# Fitting a nanobody to a primase-like DNA-binding domain

The surface this nanobody covers is part helix and part strand. The helices present a mixture of polar and hydrophobic side chains along with a lysine, while the neighboring strands offer valine, threonine and charged residues. The target is a primase-like DNA-binding domain-containing protein from Bacillota, and the sequence here may be just one domain of it.

Target sequence: MTLPDSVKTATEAYKRDSDKIALFFEDALEESPNSEVRTSEVYARYQRWCSANGCYSENARNFKQALTAIARVERKRPRSGGGMTTMLIGYKLTEEEFLLI

Starting nanobody: QVQLVETGGGLVQPGGSLKLSCAASGSISSIDEMGWYRQAPGKQRELVATMVLNRPSISEDSVKGRFTISRDNAKNTVYLQMNSLKPEDTAVYYCNAADLLEDDLDYWGQGTQVTVSS

Predicted starting complex, target first:
């Protein structure tokens, strides 16, 4: 668990964003001890999820705080290959339904 | 844009210590991670330590217990304290800064030479 932020002030906007992000995590993330996923990929999924639910994703700061609160985040070379990037450890994204027209 | 300036490198005898500094300036509100990499001659660049939202992580087993990463938020500076230095720690040390969520926002310093030699 990270150290507490220096000061957090509860507001209606912050609370709504936190609730929305928690719903997204429940919907899109699955705990999997041997898994890892790019944080950029999780955020891109969140942006699509927000768009599909008619809401905004402008609160990247809140998303970053929420993401690092649920899991360890490491800058490493992914097991799937590629260059150094930031990985969420111990989680995987659930399968996403794509809209086909 | 973000600029990174490394300082603190130099020549030191085995067993000695150095403290590297990396100061960030510019559009630093987009920076969530800062870290230290090193590259020895003829080898690939390797991750040494990172600081993600003020949480440190040491990646190399060979430096665990000898190196410590820390941050001064007021100065937007991360430090690498290197103790008990060995000749195999000889490398150019690079500072890296990145956005937690954007793969394309990845910044590098010019590097600072650390040489450990008797």
């Amino acid at each position: 668990m990270t150290l507490p932020d220096s000061v957090k002030t509860a507001t209606e906007a912050y609370k709504r964003d936190s609730d929305k992000i928690a719903l997204f995590f429940e919907d899109a993330l699955e705990e999997s001890p041997n898994s890892e996923v790019r944080t950029s990929e999780v955020y891109a999924r969140y942006q699509r999820w927000c768009s599909a639910n008619g809401c905004y994703s402008e609160n990247a700061r809140n998303f970053k705080q929420a993401l690092t609160a649920i899991a360890r985040v490491e800058r490493k070379r992914p097991r799937s290959g590629g260059g150094m990037t930031t990985m969420l450890i111990g989680y995987k994204l659930t399968e996403e339904e794509f809209l086909l027209i | 844009q973000v600029q990174l300036v490394e300082t603190g490198g130099g020549l030191v005898q085995p067993g000695g210590s150095l403290k590297l500094s990396c100061a960030a300036s510019g559009s630093i509100s987009s920076i969530d991670e800062m870290g230290w990499y090193r590259q020895a001659p003829g080898k690939q660049r390797e991750l040494v330590a990172t600081m993600v939202l003020n949480r440190p992580s040491i990646s190399e087993d060979s430096v665990k217990g000898r190196f410590t990463i820390s941050r001064d938020n007021a100065k937007n500076t991360v430090y690498l304290q290197m103790n008990s230095l060995k000749p195999e720690d000889t490398a150019v040390y690079y500072c890296n800064a990145a956005d937690l969520l954007e793969d394309d926002l990845d910044y590098w310093g010019q590097g600072t030479q650390v040489t450990v030699s008797s």

Residues are numbered sequentially along each chain, without an antibody numbering scheme. Every structure and binding outcome here is a computer prediction, and none comes from an experiment.

At the start, the nanobody's D32 in CDR1 and D99 in CDR3 form salt bridges with the target's helical K64, and its D106 pairs with the target's R75 on a strand. CDR3 also lays L100 and L101 against the helical face, while CDR2 reaches the target's T68 and V73.

Each design mutates the baseline, the best nanobody so far, and is compared with it. Mutations are always in the nanobody.

## CDR3 and the helical face

With L101->P and D103->F, both in CDR3, the nanobody is predicted to bind far worse. In the baseline, L101 rests against the target's T39, Y43, F63 and K64, and D103 hydrogen bonds to the target's S40 and T85. The model cannot place the mutant reliably. Proline has less reach than leucine and constrains the backbone, while phenylalanine cannot replace the hydrogen bonds, so either could be responsible. Both are discarded.

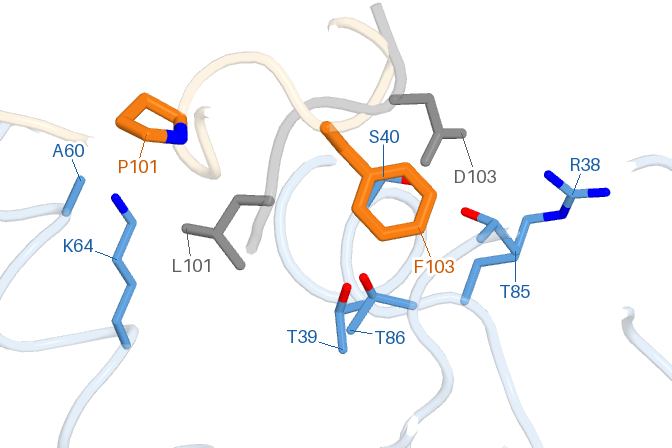
L101->P and D103->F laid onto the baseline pose near the target's T39, S40, K64 and T85, with old side chains gray, new ones orange and target residues blue. These views use one predicted model apiece and draw its polar contacts as dashes; the discussion ignores those that don't recur across predictions.

L105->A, further along CDR3, leaves predicted affinity about the same. Neither side chain makes lasting contact with the target, which probably explains why the larger one is dispensable. The baseline keeps its leucine.

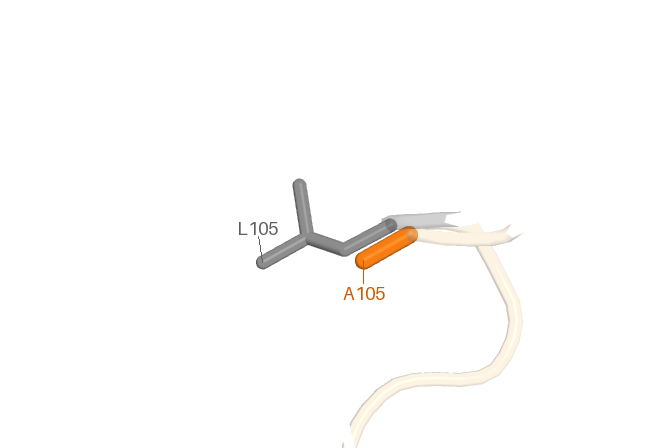
L105->A, with no target residue near enough to draw.

A design combining N96->L, L100->E, L101->F and E102->W in CDR3 scores far below the baseline. Beforehand, N96 and E102 only graze the target's R75 and Y43, respectively. L100 is more involved, lying against the target's K64 and T86 and hydrogen bonding through its backbone to T39. The mutant has no trustworthy pose. Putting a charge at a packing position and adding aromatic bulk beside it may disrupt the loop's fit, but the effects cannot be separated, and none of these mutations is kept.

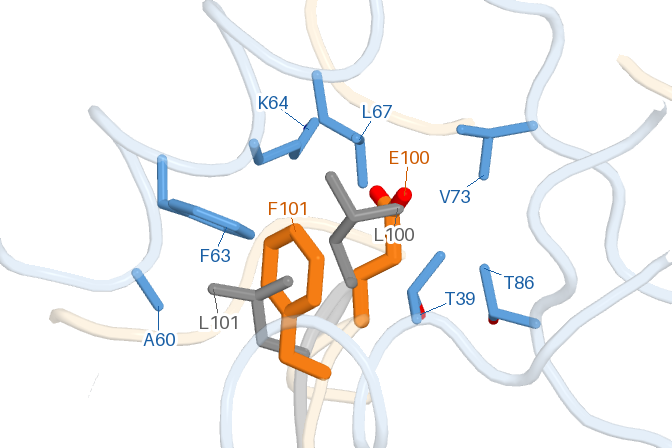
L101->F and L100->E, with the target's T39, A60, F63, K64, L67, V73 and T86.

Predicted affinity is far lower with D99->N and L101->R in CDR3. The first removes the charge that pairs with the target's K64, and the second puts a positive charge where leucine meets that lysine and the rings of Y43 and F63. With no dependable placement for the mutant, an electrostatic mismatch is only a plausible explanation. The baseline stands.

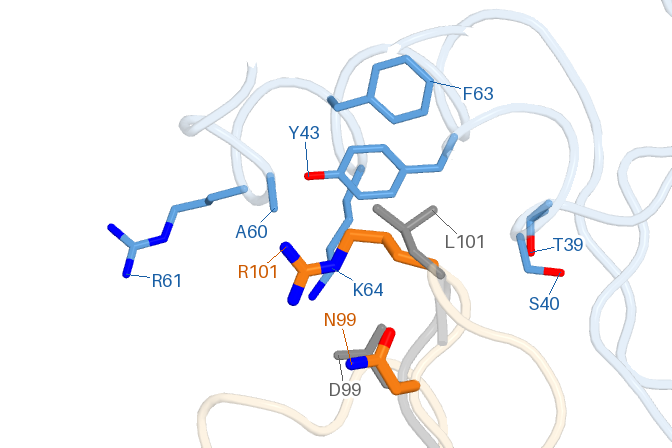
L101->R and D99->N overlaid on the baseline pose, near the target's Y43, R61, F63 and K64.

D32->N in CDR1, together with D103->E in CDR3, is predicted to bind far worse. Both look conservative, yet the model no longer settles on a binding position. Asparagine cannot reproduce D32's salt bridge to the target's K64. Glutamate keeps its charge but is one carbon longer, which may misalign the hydrogen bonds to the target's S40 and T85. Neither is adopted.

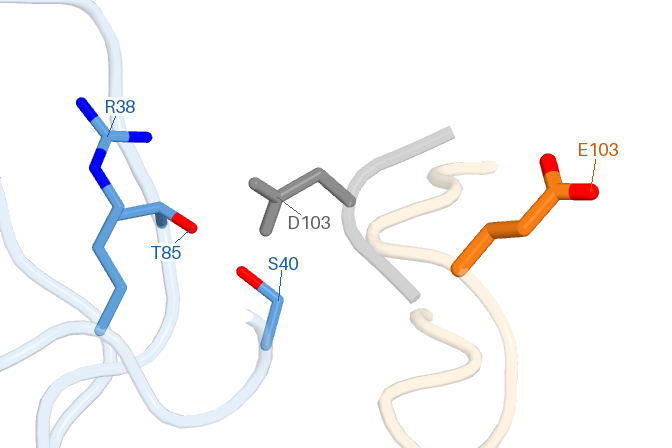
D103->E overlaid on the baseline pose beside the target's R38, S40 and T85.

Next come E33->Q in CDR1, R55->H in CDR2, and L100->N and D103->W in CDR3, which together score far below the baseline. E33 originally hydrogen bonds to the target's T86, whereas R55 has no regular partner. The mutant's pose is too uncertain to read. Asparagine gives up leucine's hydrophobic surface, and tryptophan puts a large ring in a small polar site, so the CDR3 changes are reasonable suspects. The whole set is dropped.

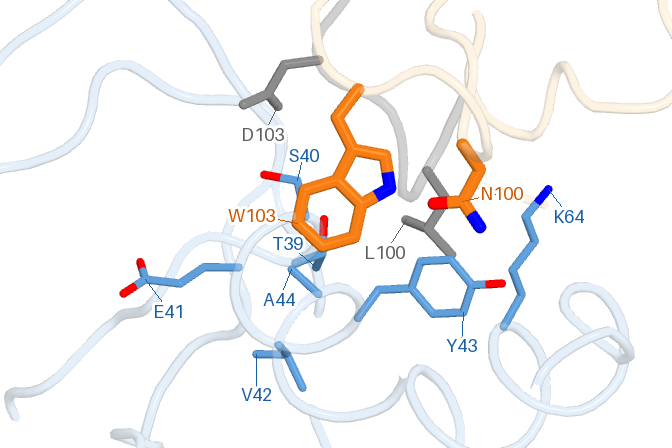
D103->W and L100->N laid onto the baseline pose, near the target's T39, S40, Y43 and K64.

L100->M, alone in CDR3, is predicted to bind better. Methionine preserves the backbone hydrogen bond to the target's T39 and the packing against K64 and T86, and now also nestles against T39 and L67. Its longer, unbranched side chain probably adapts more easily to this space while staying hydrophobic. Elsewhere, the nanobody's S30 gains a backbone hydrogen bond to the target's K64, and its L47 and T50 meet the target's R75. This design becomes the baseline.

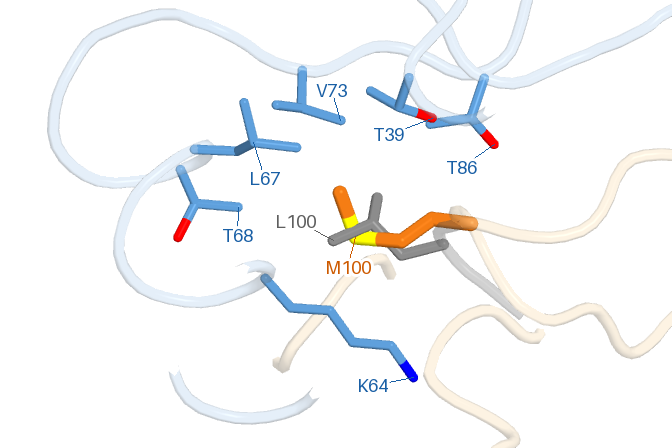
L100->M among the target's T39, K64, L67, T68, V73 and T86.

## Where the helices meet the strands

Pairing E33->V in CDR1 with L101->Y in CDR3 lowers predicted affinity. In the current baseline, E33 forms a salt bridge with the target's R75 as well as its hydrogen bond to T86, and valine only brushes these residues. Tyrosine at 101 keeps contact with the target's Y43 and K64 but loses F63. The nanobody's M100 also leaves the target's L67, and S30 loses its hydrogen bond. The ring may sit less snugly than leucine, though this pair cannot tell us which mutation costs more. The baseline is unchanged.

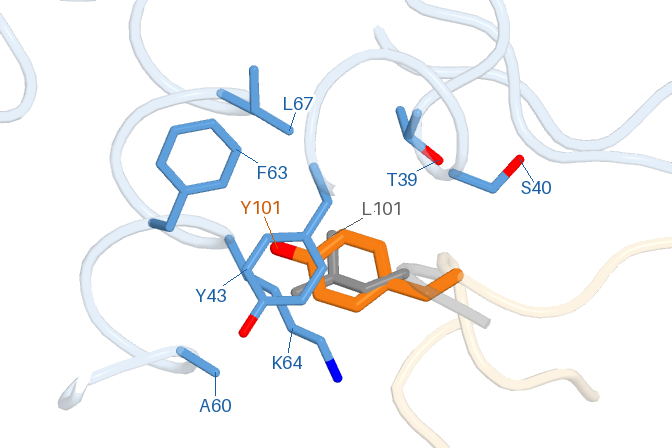
L101->Y, with the target's T39, S40, Y43, A60, F63, K64 and L67.

E33->I in CDR1 and S57->K in CDR2 together raise predicted affinity. Isoleucine gives up glutamate's polar bonds but lies against the target's R75 and T86, a reminder that arginine and threonine have carbon surfaces to pack against. Where serine had no regular contact, K57 forms a salt bridge with the target's E74, despite coming near the like-charged R72. The nanobody's M100 shifts too, leaving the target's T39 and T86 for packing against T68. The new salt bridge may help offset the lost one, and both mutations carry forward.

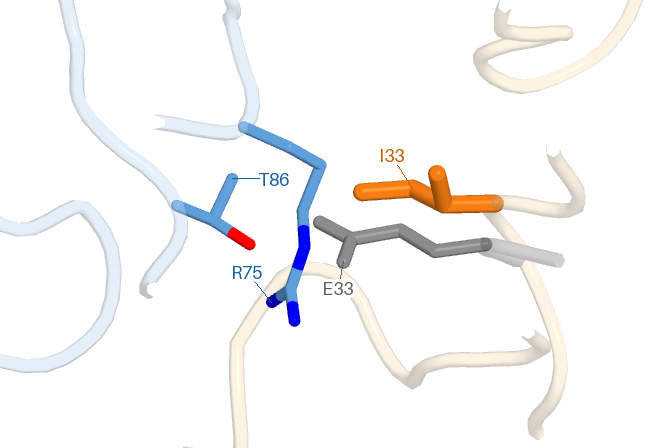
E33->I beside the target's R75 and T86.

The design with V52->I in CDR2 and D104->S in CDR3 scores above the baseline. Valine touches the target's V73, and isoleucine, one carbon larger, extends that contact to E74. Position 104 stays clear of the target with either residue. Among other shifts, the nanobody's S30 recovers its hydrogen bond, L53 meets the target's T68, and M100 returns to T86 while leaving T68 and V73. Fuller packing along the strand is an appealing explanation, although removing a charge at 104 could also contribute. Both join the baseline.

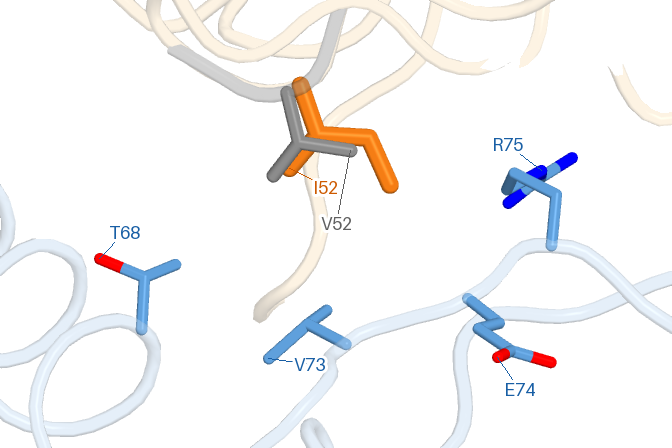
V52->I near the target's T68, V73, E74 and R75.

## CDR1 and the area around the target's R75

I28->T in CDR1 makes little difference to predicted binding. Neither residue engages the target, so the switch to a polar side chain seems to matter little here. The nanobody's L101 regains a contact with the target's T39, but the baseline stays as it is.

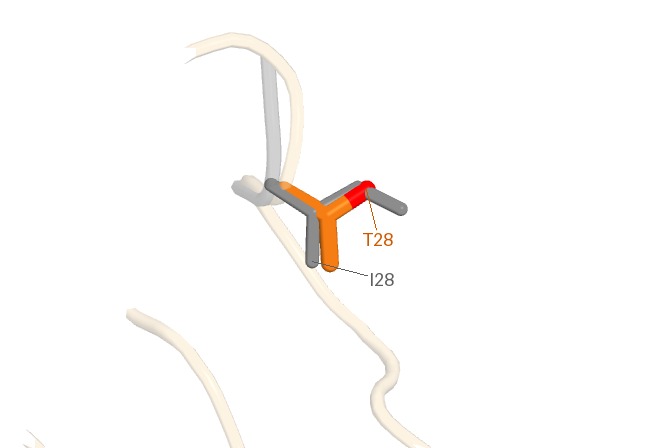
I28->T, with no target residue within drawing range.

With T50->V in CDR2 and D106->E in CDR3, the design scores about level with the baseline. Valine makes only a glancing contact with the target's R75, where threonine rested against it, and glutamate preserves aspartate's salt bridge to that arginine. Meanwhile the nanobody's L101 trades the target's A60 for T39. The flexible arginine can apparently accommodate either length of acid. Neither mutation is retained.

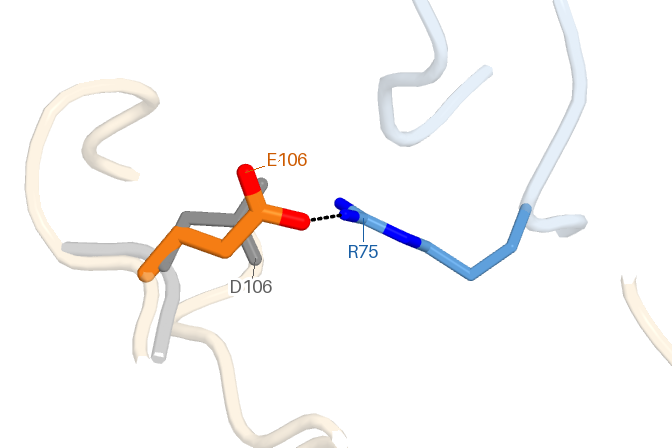
D106->E next to the target's R75.

Predicted affinity is essentially unchanged by S30->D in CDR1. Both versions make a backbone hydrogen bond to the target's K64, and the added negative charge forms no salt bridge. A contact made through the backbone can be fairly indifferent to the side chain, as this one seems to be. Serine stays.

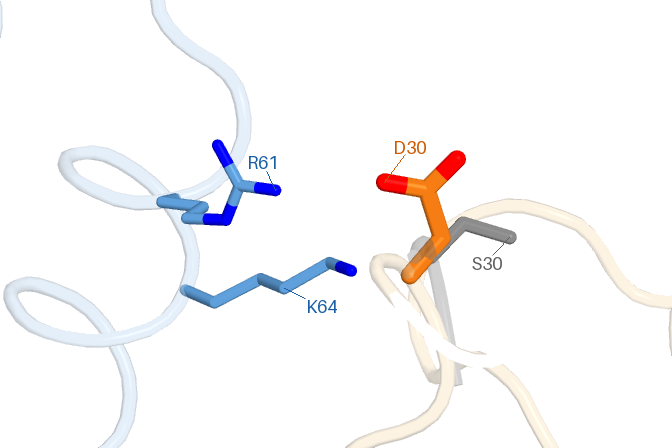
S30->D near the target's R61 and K64.

Combining I28->T, S29->D and I33->V in CDR1 with E102->D in CDR3 gives a design predicted to bind better. Positions 28 and 29 remain out of contact. V33 still lies against the target's R75 but lets go of T86, and D102 just reaches the target's S40, where glutamate had no regular partner. The nanobody's M100 gains a backbone-to-backbone hydrogen bond with S40, and its framework L47 meets the target's M84.

A subtle reseating of CDR3 may help, but no single mutation can take the credit. Valine's place in this design also suggests that the earlier loss with E33->V owed something to L101->Y or to the different background. All four mutations enter the baseline.

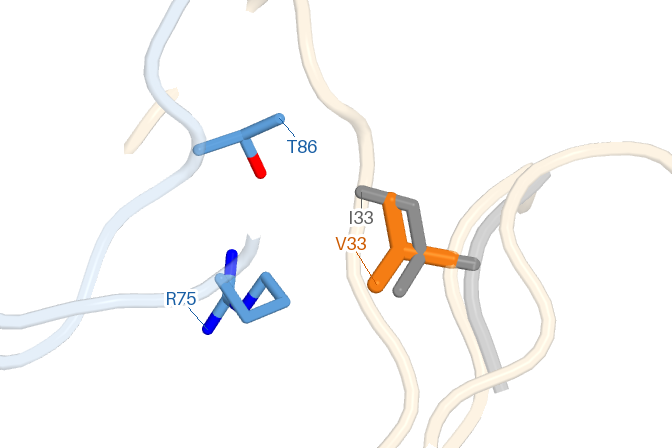
I33->V beside the target's R75 and T86.

## CDR2 and its neighbors

R55->I in CDR2 plus N96->D in CDR3 is predicted to bind about as well as the baseline. R55 by now rests against the target's T68 and hydrogen bonds to its backbone, and isoleucine keeps only the packing. D96 turns a faint contact with the target's R75 into a salt bridge, while the nanobody's L47 loses touch with the target's M84. Gains and losses may cancel, or each may be small. The baseline holds.

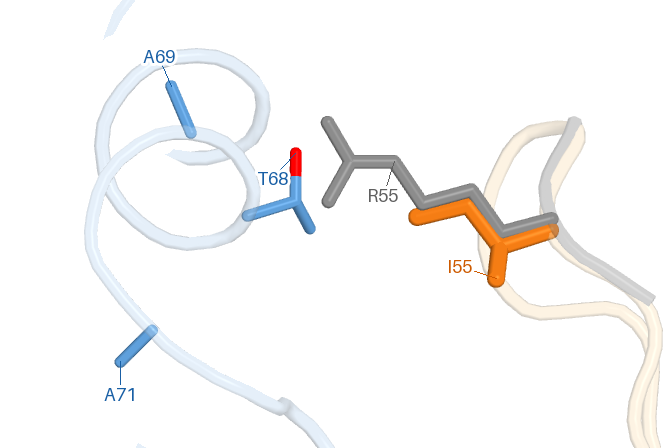
R55->I near the target's T68, A69 and A71.

I52->A in CDR2 is predicted to bind far worse. Isoleucine covers the target's V73 and E74, whereas alanine makes no lasting contact, and the nanobody's framework Y37 also loses the target's M84. As a lone mutation, this is good evidence that position 52 needs bulk. Valine and isoleucine both reach the strand, while a methyl group probably leaves a gap. I52 is kept.

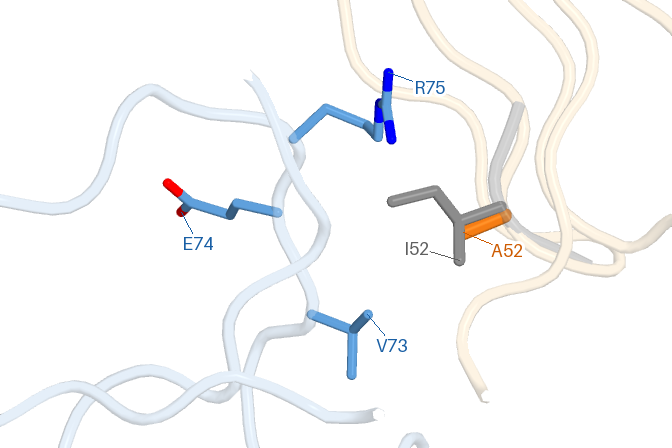
I52->A, with the target's V73, E74 and R75.

Restoring two starting residues, K57->S in CDR2 and M100->L in CDR3, lowers predicted affinity. Serine loses the salt bridge to the target's E74. Leucine retains the contacts with the target's T39, K64 and T86 but lacks the backbone hydrogen bond to S40. The nanobody's S30 and L53 also lose their contacts with the target's K64, and L53 leaves Q65. This agrees with methionine's earlier advantage, though it does not isolate the lysine's contribution. Both reversions are rejected.

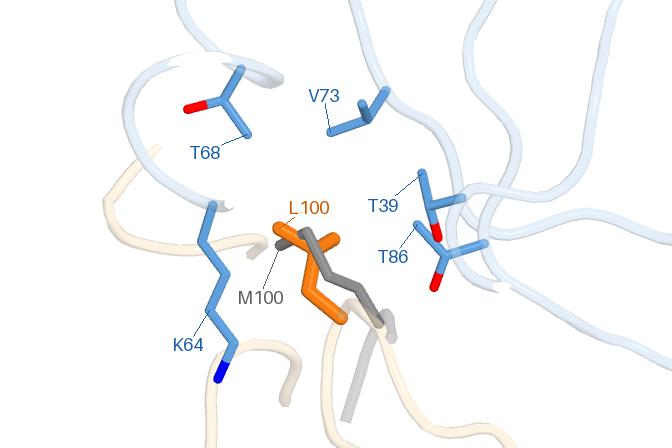
M100->L among the target's T39, K64, T68, V73 and T86.

## What this surface asks of a binder

The best design overall carries I28->T, S29->D, E33->V, V52->I, S57->K, L100->M, E102->D and D104->S. It is predicted to bind far better than the starting nanobody, and its interface is modelled with confidence.

Final nanobody: QVQLVETGGGLVQPGGSLKLSCAASGSTDSIDVMGWYRQAPGKQRELVATMILNRPKISEDSVKGRFTISRDNAKNTVYLQMNSLKPEDTAVYYCNAADMLDDSLDYWGQGTQVTVSS

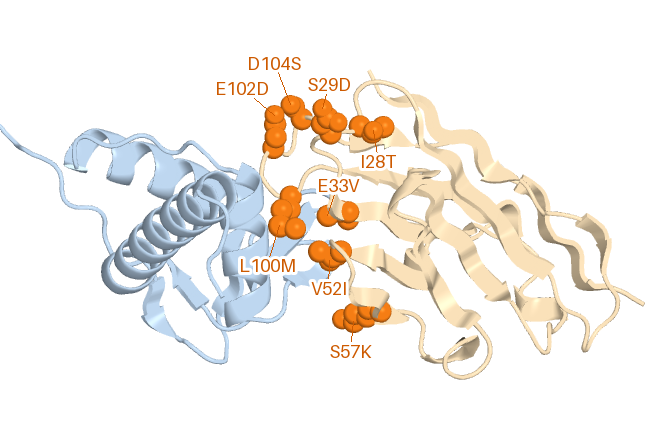
The whole final complex, with the target pale blue, the nanobody pale orange and side chains that differ from the start shown as orange spheres.

The predictions favor well-fitted hydrophobic side chains flanked by complementary charges. The clearest evidence is for methionine at the nanobody's position 100, against the target's K64 and T86, and for a substantial side chain such as isoleucine at 52, over the target's V73 and E74. Leucine at 101 suits the patch formed by the target's Y43, A60, F63 and K64, and valine or isoleucine at 33 can rest against the target's R75.

Around that packing, the favored designs keep D32 and D99 paired with the target's K64, an acid at 106 for its R75, K57 for its E74, and D103 for its S40 and T85. The nanobody's positions 28, 30 and 105 tolerate the substitutions tried, with no clear predicted gain.

Above all, avoid shrinking position 52 to alanine. Be wary also of a polar or acidic residue at 100, of proline, arginine or an aromatic ring at 101, of replacing D103, and of neutralizing the acids around the target's K64. Those mutations appear only in combinations, so their individual costs are uncertain, but every design containing one is predicted to bind worse than its baseline.